The target is an Activator of Hsp90 ATPase homologue 1/2-like C-terminal domain-containing protein from Pseudomonadota.

Target sequence: MTSQLSADGVFSSSRLFPFTPAQVFAAFADADQLATWWGPDGFSNSFEVFEFKAQGRWQFVMHGPDGKNYANDCVFLEATPQKIIVRHLSAPNFTLTLTLEEAGGQTHLDWRQAFDDPQVAASLAHIILPANEQNLNRLQATLLAMAK

Starting binder sequence: SIIFNVAKFDMLVTLPDGSEELVSLHIVHDEDGEIVNVGALAGGEYIDLTDPDFDPNLYTDDELAEMVEEAIKELLGNVTIETKKSTMRVEVNF

Structure prediction before any mutation:
Amino acid sequence: MTSQLSADGVFSSSRLFPFTPAQVFAAFADADQLATWWGPDGFSNSFEVFEFKAQGRWQFVMHGPDGKNYANDCVFLEATPQKIIVRHLSAPNFTLTLTLEEAGGQTHLDWRQAFDDPQVAASLAHIILPANEQNLNRLQATLLAMAK
Amino acid sequence: SIIFNVAKFDMLVTLPDGSEELVSLHIVHDEDGEIVNVGALAGGEYIDLTDPDFDPNLYTDDELAEMVEEAIKELLGNVTIETKKSTMRVEVNF
Repeated sequence: MTSQLSADGVFSSSRLFPFTPAQVFAAFADADQLATWWGPDGFSNSFEVFEFKAQGRWQFVMHGPDGKNYANDCVFLEATPQKIIVRHLSAPNFTLTLTLEEAGGQTHLDWRQAFDDPQVAASLAHIILPANEQNLNRLQATLLAMAK
Repeated sequence: SIIFNVAKFDMLVTLPDGSEELVSLHIVHDEDGEIVNVGALAGGEYIDLTDPDFDPNLYTDDELAEMVEEAIKELLGNVTIETKKSTMRVEVNF
């Protein structure tokens, strides 16, 4: 549903996945899986550093369908089965909070991407709104594949 | 990286009761100068102003801003609007 942007620079979306929080969390914790699904459609990833824990570094290059490479520098502020928080240190600066709430054997994932500068967020909404939905679609496809 | 050049119009809207609302219009240009998005921050929310039946590239940034000002007046009635234009360059490294 419904990636939205607030006036204070927060992109929000949510999904109900028919998988447990442990299963959803595994799609983040497995570097090969995360590298497969992270990003919007057509992107792939090369991880240089992946320390999936509180205060762990996450340094990677996203390879765009445009043939361009996008270096990403992040820190995990939290990496638990209930909550994953990513601080995006490269431009644009934001903090992504993923909350994994159990809902009757399923997971309600809340996606909250808070930009440091709301004007930057507004300028990128045309890219980020569809990109976040694509990323969540790719997560669902990965979860389906992992369950087989 | 991707670069966008943004024309920003900050519209201070004064309602008849004296209250003020800020509407920040963003007209987003790609590296080739094409408008790829038109949106606004207003009322605590982001508003996507794109319309598949409307091509913003047929107009200047100033003309688009004037259209938004007129739309605000049509929606809110007797208001005054003070507008400040600025530009910003946004560099994106996904």

Every structure and outcome here is a computed prediction, not a laboratory measurement.

## Variant 1: Ile2 and Phe94

With isoleucine 2 to glutamine and phenylalanine 94 to leucine, the binder should bind less avidly than the reference, which is the starting design. Ile2 rests against the target's Tyr70, while Gln2 hydrogen-bonds to it. Phe94, at the binder's C-terminus, nestles among the target's Phe43, Tyr70 and Ile127, and its backbone hydrogen-bonds to the target's His88. Leu94 keeps only Ile127. Lost aromatic packing is a plausible cause, though either mutation could contribute. Neither is kept.

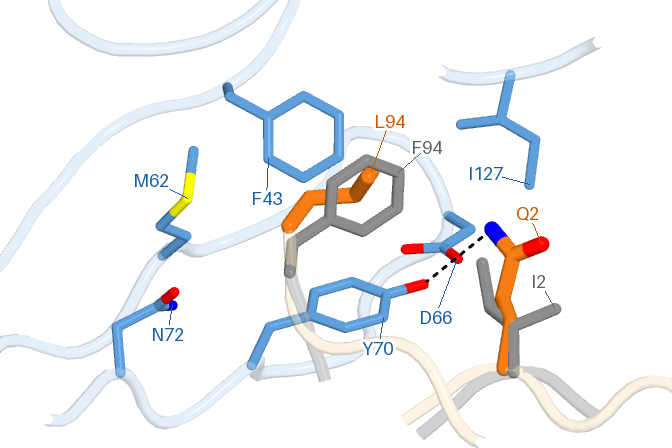
Phenylalanine 94 to leucine and isoleucine 2 to glutamine, with old side chains gray, new ones orange, and target residues including Phe43, Tyr70 and Ile127 blue. Only one of the repeated predictions is pictured each time, with dashes for its possible hydrogen bonds; the text follows the consensus of the predictions, so the two can differ.

## Variant 2: Asn93

Asparagine 93 to leucine pushes predicted binding downward. Leu93 preserves the backbone hydrogen bond to the target's Ala91 and adds packing against that residue and the neighboring Ser90. However, the binder's Phe94 loses the target's Phe43 and His88, suggesting that the new packing unsettles a more valuable neighbor. Asn93 stays.

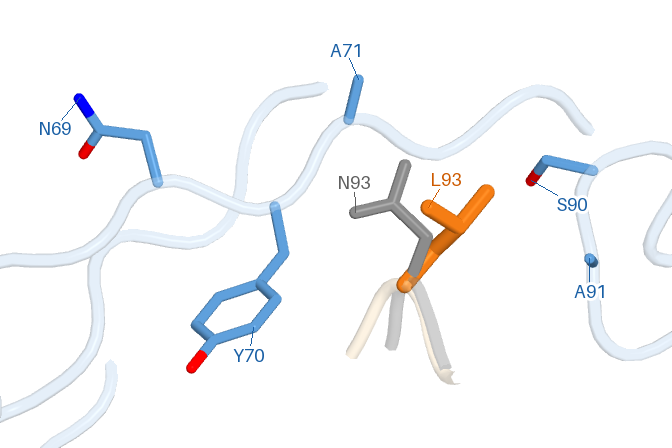
Asparagine 93 to leucine, near the target's Tyr70, Ser90 and Ala91.

## Variant 3: Gly44 and Tyr46

Glycine 44 to isoleucine with tyrosine 46 to valine produces much looser predicted binding than the reference. Gly44 and Tyr46 form backbone hydrogen bonds with the target's Ala7 and Leu5, respectively, and Tyr46 also lies against the target's Leu5, Ala122, Ala125 and Leu129. Neither replacement maintains contact. Valine lacks tyrosine's reach, and isoleucine may not suit a loop shaped around glycine. New contacts from the binder's Asn37 and Leu41 do not compensate, and both mutations are dropped.

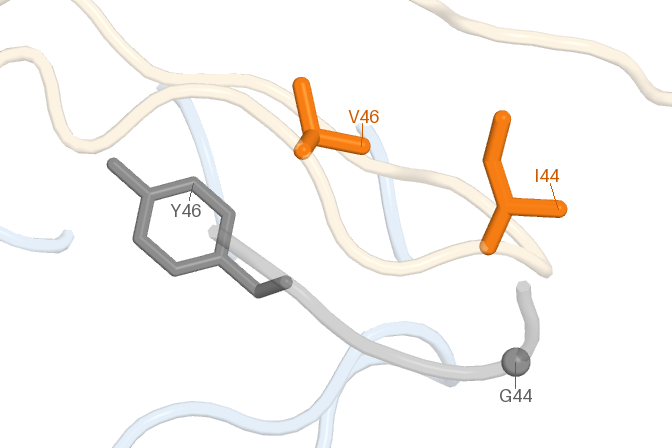
Tyrosine 46 to valine and glycine 44 to isoleucine, with the old binder laid onto the new pose and no target residue close enough to draw.

## Variant 4: Phe4 and Lys8

When phenylalanine 4 to methionine and lysine 8 to arginine are modeled, the complex is about as stable as before. Met4 retains the target's Leu124 and Ile127 but gives up His126. Arg8 leans on the target's Gln119, which Lys8 only grazes, while the binder's Phe94 loses the target's Phe43. Gains and losses may cancel. The reference is unchanged.

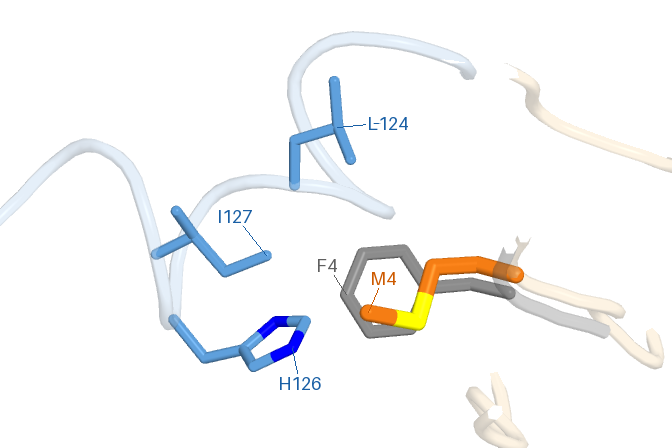
Phenylalanine 4 to methionine, beside the target's Leu124, His126 and Ile127.

## Variant 5: Val36 and Tyr46

The binder with valine 36 to isoleucine and tyrosine 46 to isoleucine should bind far less avidly than the reference. It cannot be placed reliably on the target, so its contacts are unknown. In the reference, Val36 touches the target's His126, and Tyr46 bridges the target's Leu5 strand and Ala122 helix. Losing that bridge is a reasonable suspect, but crowding at position 36 is also possible. Both mutations are discarded.

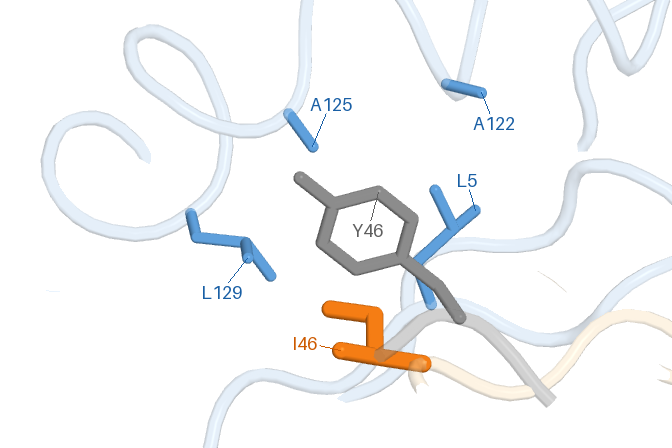
Tyrosine 46 to isoleucine, laid onto the earlier pose beside the target's Leu5, Ala122, Ala125 and Leu129.

## Variant 6: Leu41

Leucine 41 to phenylalanine moves predicted binding downward. The ring keeps leucine's contact with the target's Ala122 and also reaches Leu5, Ser6 and Ala7. Elsewhere, the binder's His26 loses its hydrogen bond to the target's Gln119, while the binder's Tyr46 and Val90 lose the target's Ala122 and Leu124, respectively. The extra bulk may wedge the surfaces apart, so a residue can gain contacts at the interface's expense. Leu41 stays.

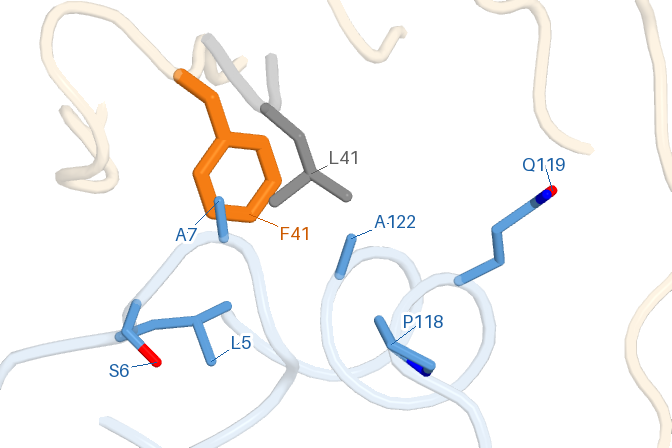
Leucine 41 to phenylalanine, among the target's Leu5, Ser6, Ala7 and Ala122.

## Variant 7: Leu58

Compared with the reference, leucine 58 to alanine produces roughly equivalent predicted binding. Neither side chain makes lasting contact with the target from this binder loop, which probably explains the indifference. The mutation is not carried forward.

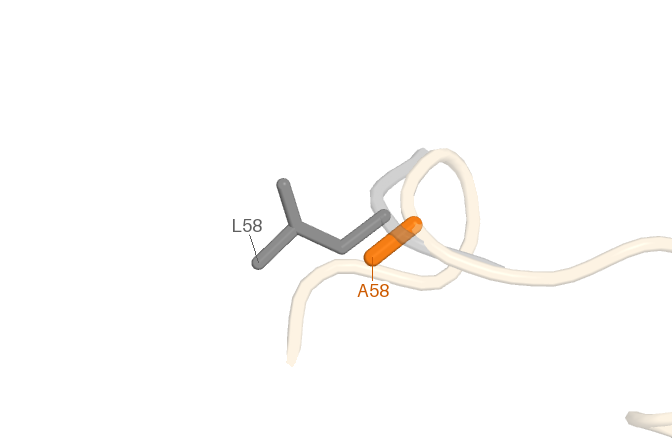
Leucine 58 to alanine, with no target residue near enough to show.

## Variant 8: Val6 and Asn37

When valine 6 to glutamate and asparagine 37 to leucine are modeled, the complex is strongly destabilized. No trustworthy binding arrangement emerges. In the reference, Val6 brushes the target's Ser123, and Asn37 sits against the target's His126. Glutamate might put a charge where water is scarce, while leucine removes a polar amide, but their effects cannot be separated here. Neither is retained.

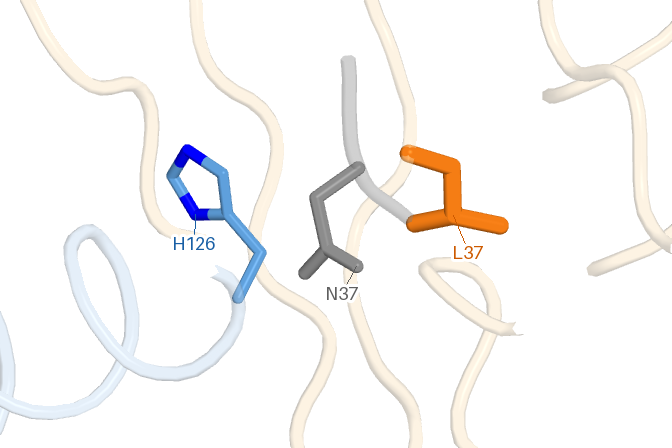
Asparagine 37 to leucine, superimposed on the earlier pose next to the target's His126.

## Variant 9: Phe4 and Leu41

With phenylalanine 4 to tryptophan and leucine 41 to isoleucine, the binder should bind less avidly than the reference. Trp4 meets the same target residues as Phe4, namely Leu124, His126 and Ile127, and Ile41 adds the target's Ala7 to Ala122. The binder's Lys8 and Phe94 gain contacts, but its Val36, Tyr46 and Val90 lose the target's His126, Ala122 and Leu124, respectively. The larger ring or the altered branching may disturb the fit along this helix. The reference stands.

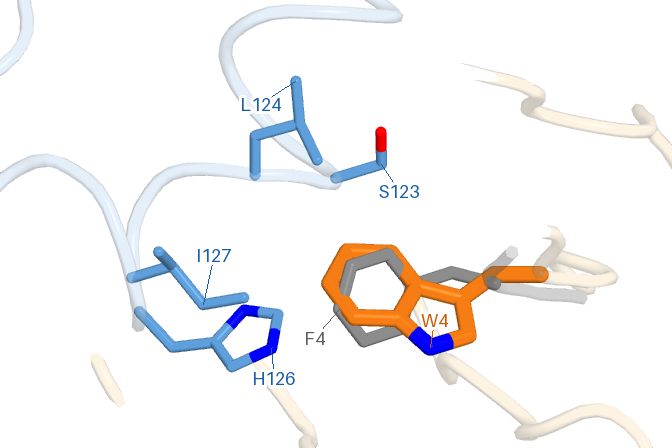
Phenylalanine 4 to tryptophan, against the target's Leu124, His126 and Ile127.

## Variant 10: Asn37

Asparagine 37 to isoleucine drives predicted binding sharply downward. The binder no longer has a dependable modeled position, and this time a single mutation is responsible. Together with the leucine in variant 8, this suggests that a branched hydrophobic side chain is unwelcome beside the target's His126. Asparagine's modest contact there does not itself explain so large an effect. Asn37 stays.

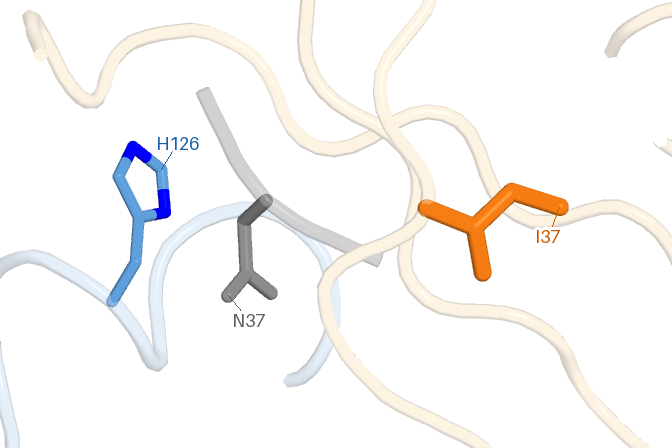
Asparagine 37 to isoleucine, overlaid on the earlier pose near the target's His126.

## Variant 11: Glu31 and Leu41

Glutamate 31 to glycine with leucine 41 to aspartate produces much looser predicted binding than the reference. Gly31 gives up only a faint contact with the target's Lys68. Asp41 leaves the target's Ala122 for Ala7, and the binder's His26, Val90 and Phe94 lose the target's Gln119, Leu124 and Phe43, respectively, despite some gains elsewhere. A carboxylate probably suits this alanine-lined spot poorly, although glycine could also loosen its loop. Both are dropped.

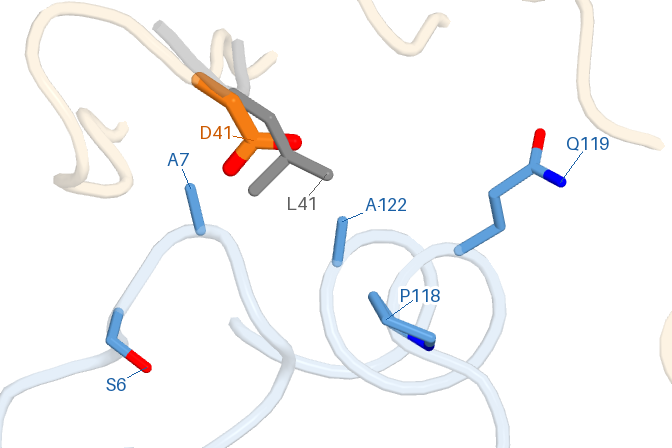
Leucine 41 to aspartate, near the target's Ala7, Gln119 and Ala122.

## Variant 12: Val28 and Phe94

When valine 28 to threonine and phenylalanine 94 to glutamine are modeled, the complex is destabilized. Thr28 replaces valine's packing against the target's Ser123 with a hydrogen bond to its backbone. Gln94 abandons the aromatic cluster and merely skims the target from Lys68 to Ala71. The binder's Phe4 also loses the target's His126, while its Lys8, Asn37 and Val90 gain contacts. As in variant 1, the result points toward the missing Phe94 ring without isolating it. Neither mutation is kept.

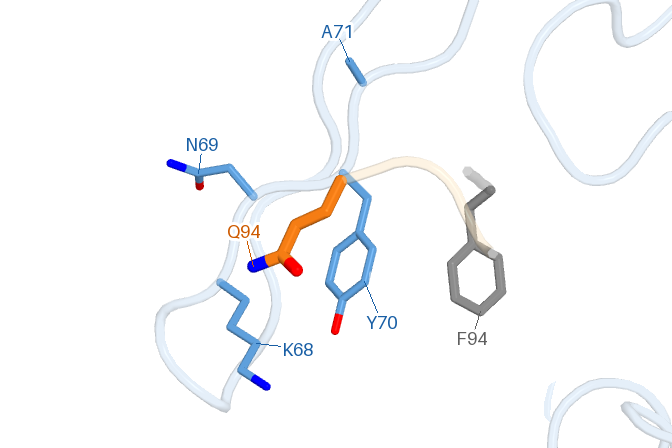
Phenylalanine 94 to glutamine, with the old binder laid onto the new pose beside the target's Lys68, Asn69, Tyr70 and Ala71.

## Variant 13: Glu45 and Tyr46

The binder with glutamate 45 to leucine and tyrosine 46 to leucine should bind far less avidly than the reference. Position 45 is peripheral either way. Leu46 still touches the target's Leu5, but loses the backbone hydrogen bond and the reach to the target's helix. The binder's Gly44 and His26 lose their hydrogen bonds too. Valine, isoleucine and leucine at position 46 all accompany large predicted losses, implicating the tyrosine, though it is never changed alone. The reference holds.

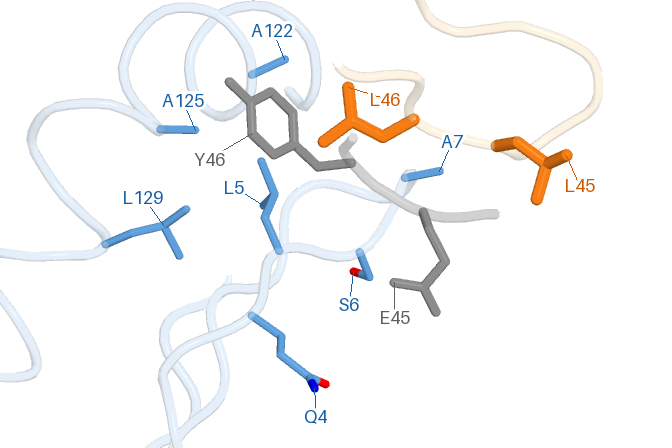
Tyrosine 46 to leucine and glutamate 45 to leucine, near the target's Leu5, Ala7, Ala122, Ala125 and Leu129.

## Variant 14: Val6 and Glu91

Valine 6 to glutamate with glutamate 91 to threonine pushes predicted binding steeply downward. The binder's placement becomes too uncertain to read contacts from. Val6 and Glu91 only lightly touch the target's Ser123 and Ala91, respectively, so those contacts explain little. Glu6 is shared with variant 8, hinting that charge here disturbs the binder's strand or the interface. Both mutations are set aside.

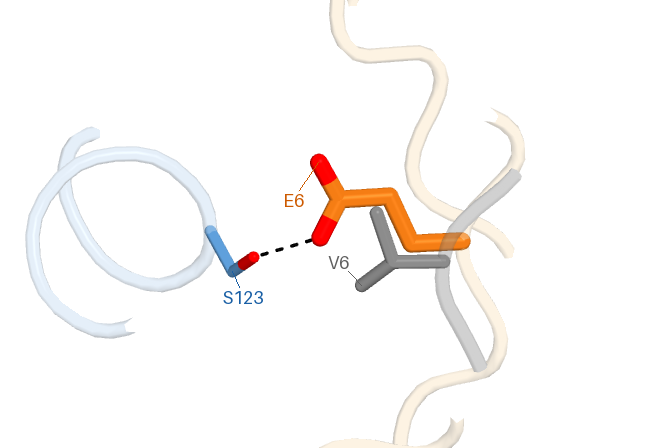
Valine 6 to glutamate, beside the target's Ser123.

## Variant 15: Ser24 and His26

Compared with the reference, serine 24 to threonine with histidine 26 to leucine produces much tighter predicted binding. Thr24, like serine, only grazes the target's Gln119. Leu26 keeps the target's Ala122 but cannot make histidine's hydrogen bond to Gln119. The binder's Lys8 now supplies one, and both Lys8 and Leu41 settle against that glutamine, while the binder's Gly44 loses its bond to the target's Ala7.

Leucine may suit the alanine's methyl group better, and threonine may steady the binder's strand, but neither can be credited alone. The Lys8 bond also appears in variants 9 and 11, so it is not a sufficient explanation. This variant becomes the reference.

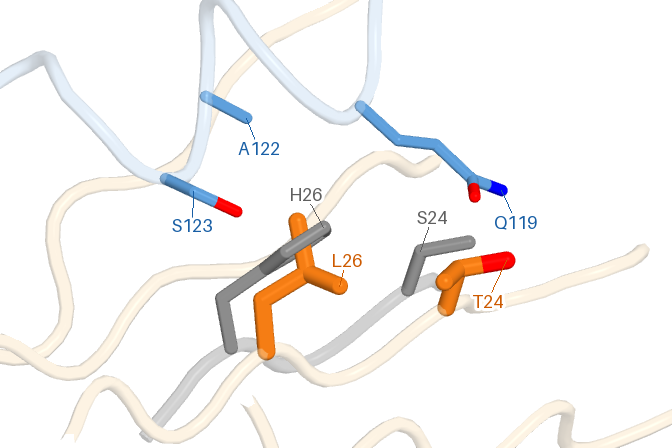
Histidine 26 to leucine and serine 24 to threonine, facing the target's Gln119, Ala122 and Ser123.

## Variant 16: Val92

When valine 92 to leucine is modeled in the new reference, the complex is stabilized. Valine touches the target's Leu124, whereas the longer leucine also reaches the target's Pro92 and Ile127. The binder's Asn93 additionally meets the target's Tyr70. Leucine appears to fill spare hydrophobic space without displacing its neighbors, and it is kept.

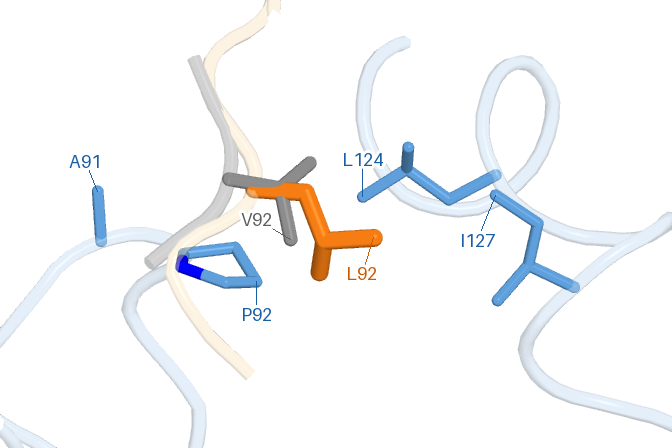
Valine 92 to leucine, among the target's Ala91, Pro92, Leu124 and Ile127.

## What the predictions favor

The best design combines serine 24 to threonine, histidine 26 to leucine and valine 92 to leucine. Its interface is confidently modeled, and it is predicted to bind much more tightly than the starting design.

Final binder sequence: SIIFNVAKFDMLVTLPDGSEELVTLLIVHDEDGEIVNVGALAGGEYIDLTDPDFDPNLYTDDELAEMVEEAIKELLGNVTIETKKSTMRVELNF

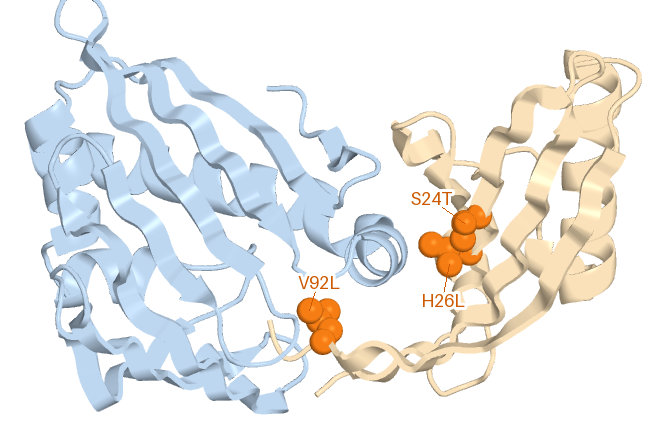
The whole final complex, with the target pale blue, the binder pale orange and side chains that differ from the start as orange spheres.

The predictions favor a largely hydrophobic binder sheet laid over the target's helix around Gln119 to Ile127. Binder Leu26 and Leu41 cover the target's Ala122, with Leu26 favored in combination with Thr24. Binder Phe4, Val90 and Leu92 gather around the target's Leu124, where the step from valine to leucine at position 92 helps on its own. Binder Lys8 provides a polar partner for the target's Gln119.

Aromatic side chains appear to hold the edges. Binder Tyr46 spans the target's Leu5, Ala122 and Ala125, near Gly44, whose backbone bond to the target's Ala7 is present again in the final model. Binder Phe94 sits among the target's Pro40, Phe43, Met62, Tyr70 and Ile127. Asparagine is favored at binder position 37, beside the target's His126, and at position 93, where it ends up hydrogen-bonding to the target's Ala71, Asn72 and Ala91.

Single mutations argue against isoleucine at binder position 37, phenylalanine at 41 and leucine at 93. Paired mutations argue, less conclusively, against negative charge at 6 or 41 and against giving up the rings at 46 and 94. Added hydrophobic bulk is favored only where it fills space and leaves the neighboring contacts intact.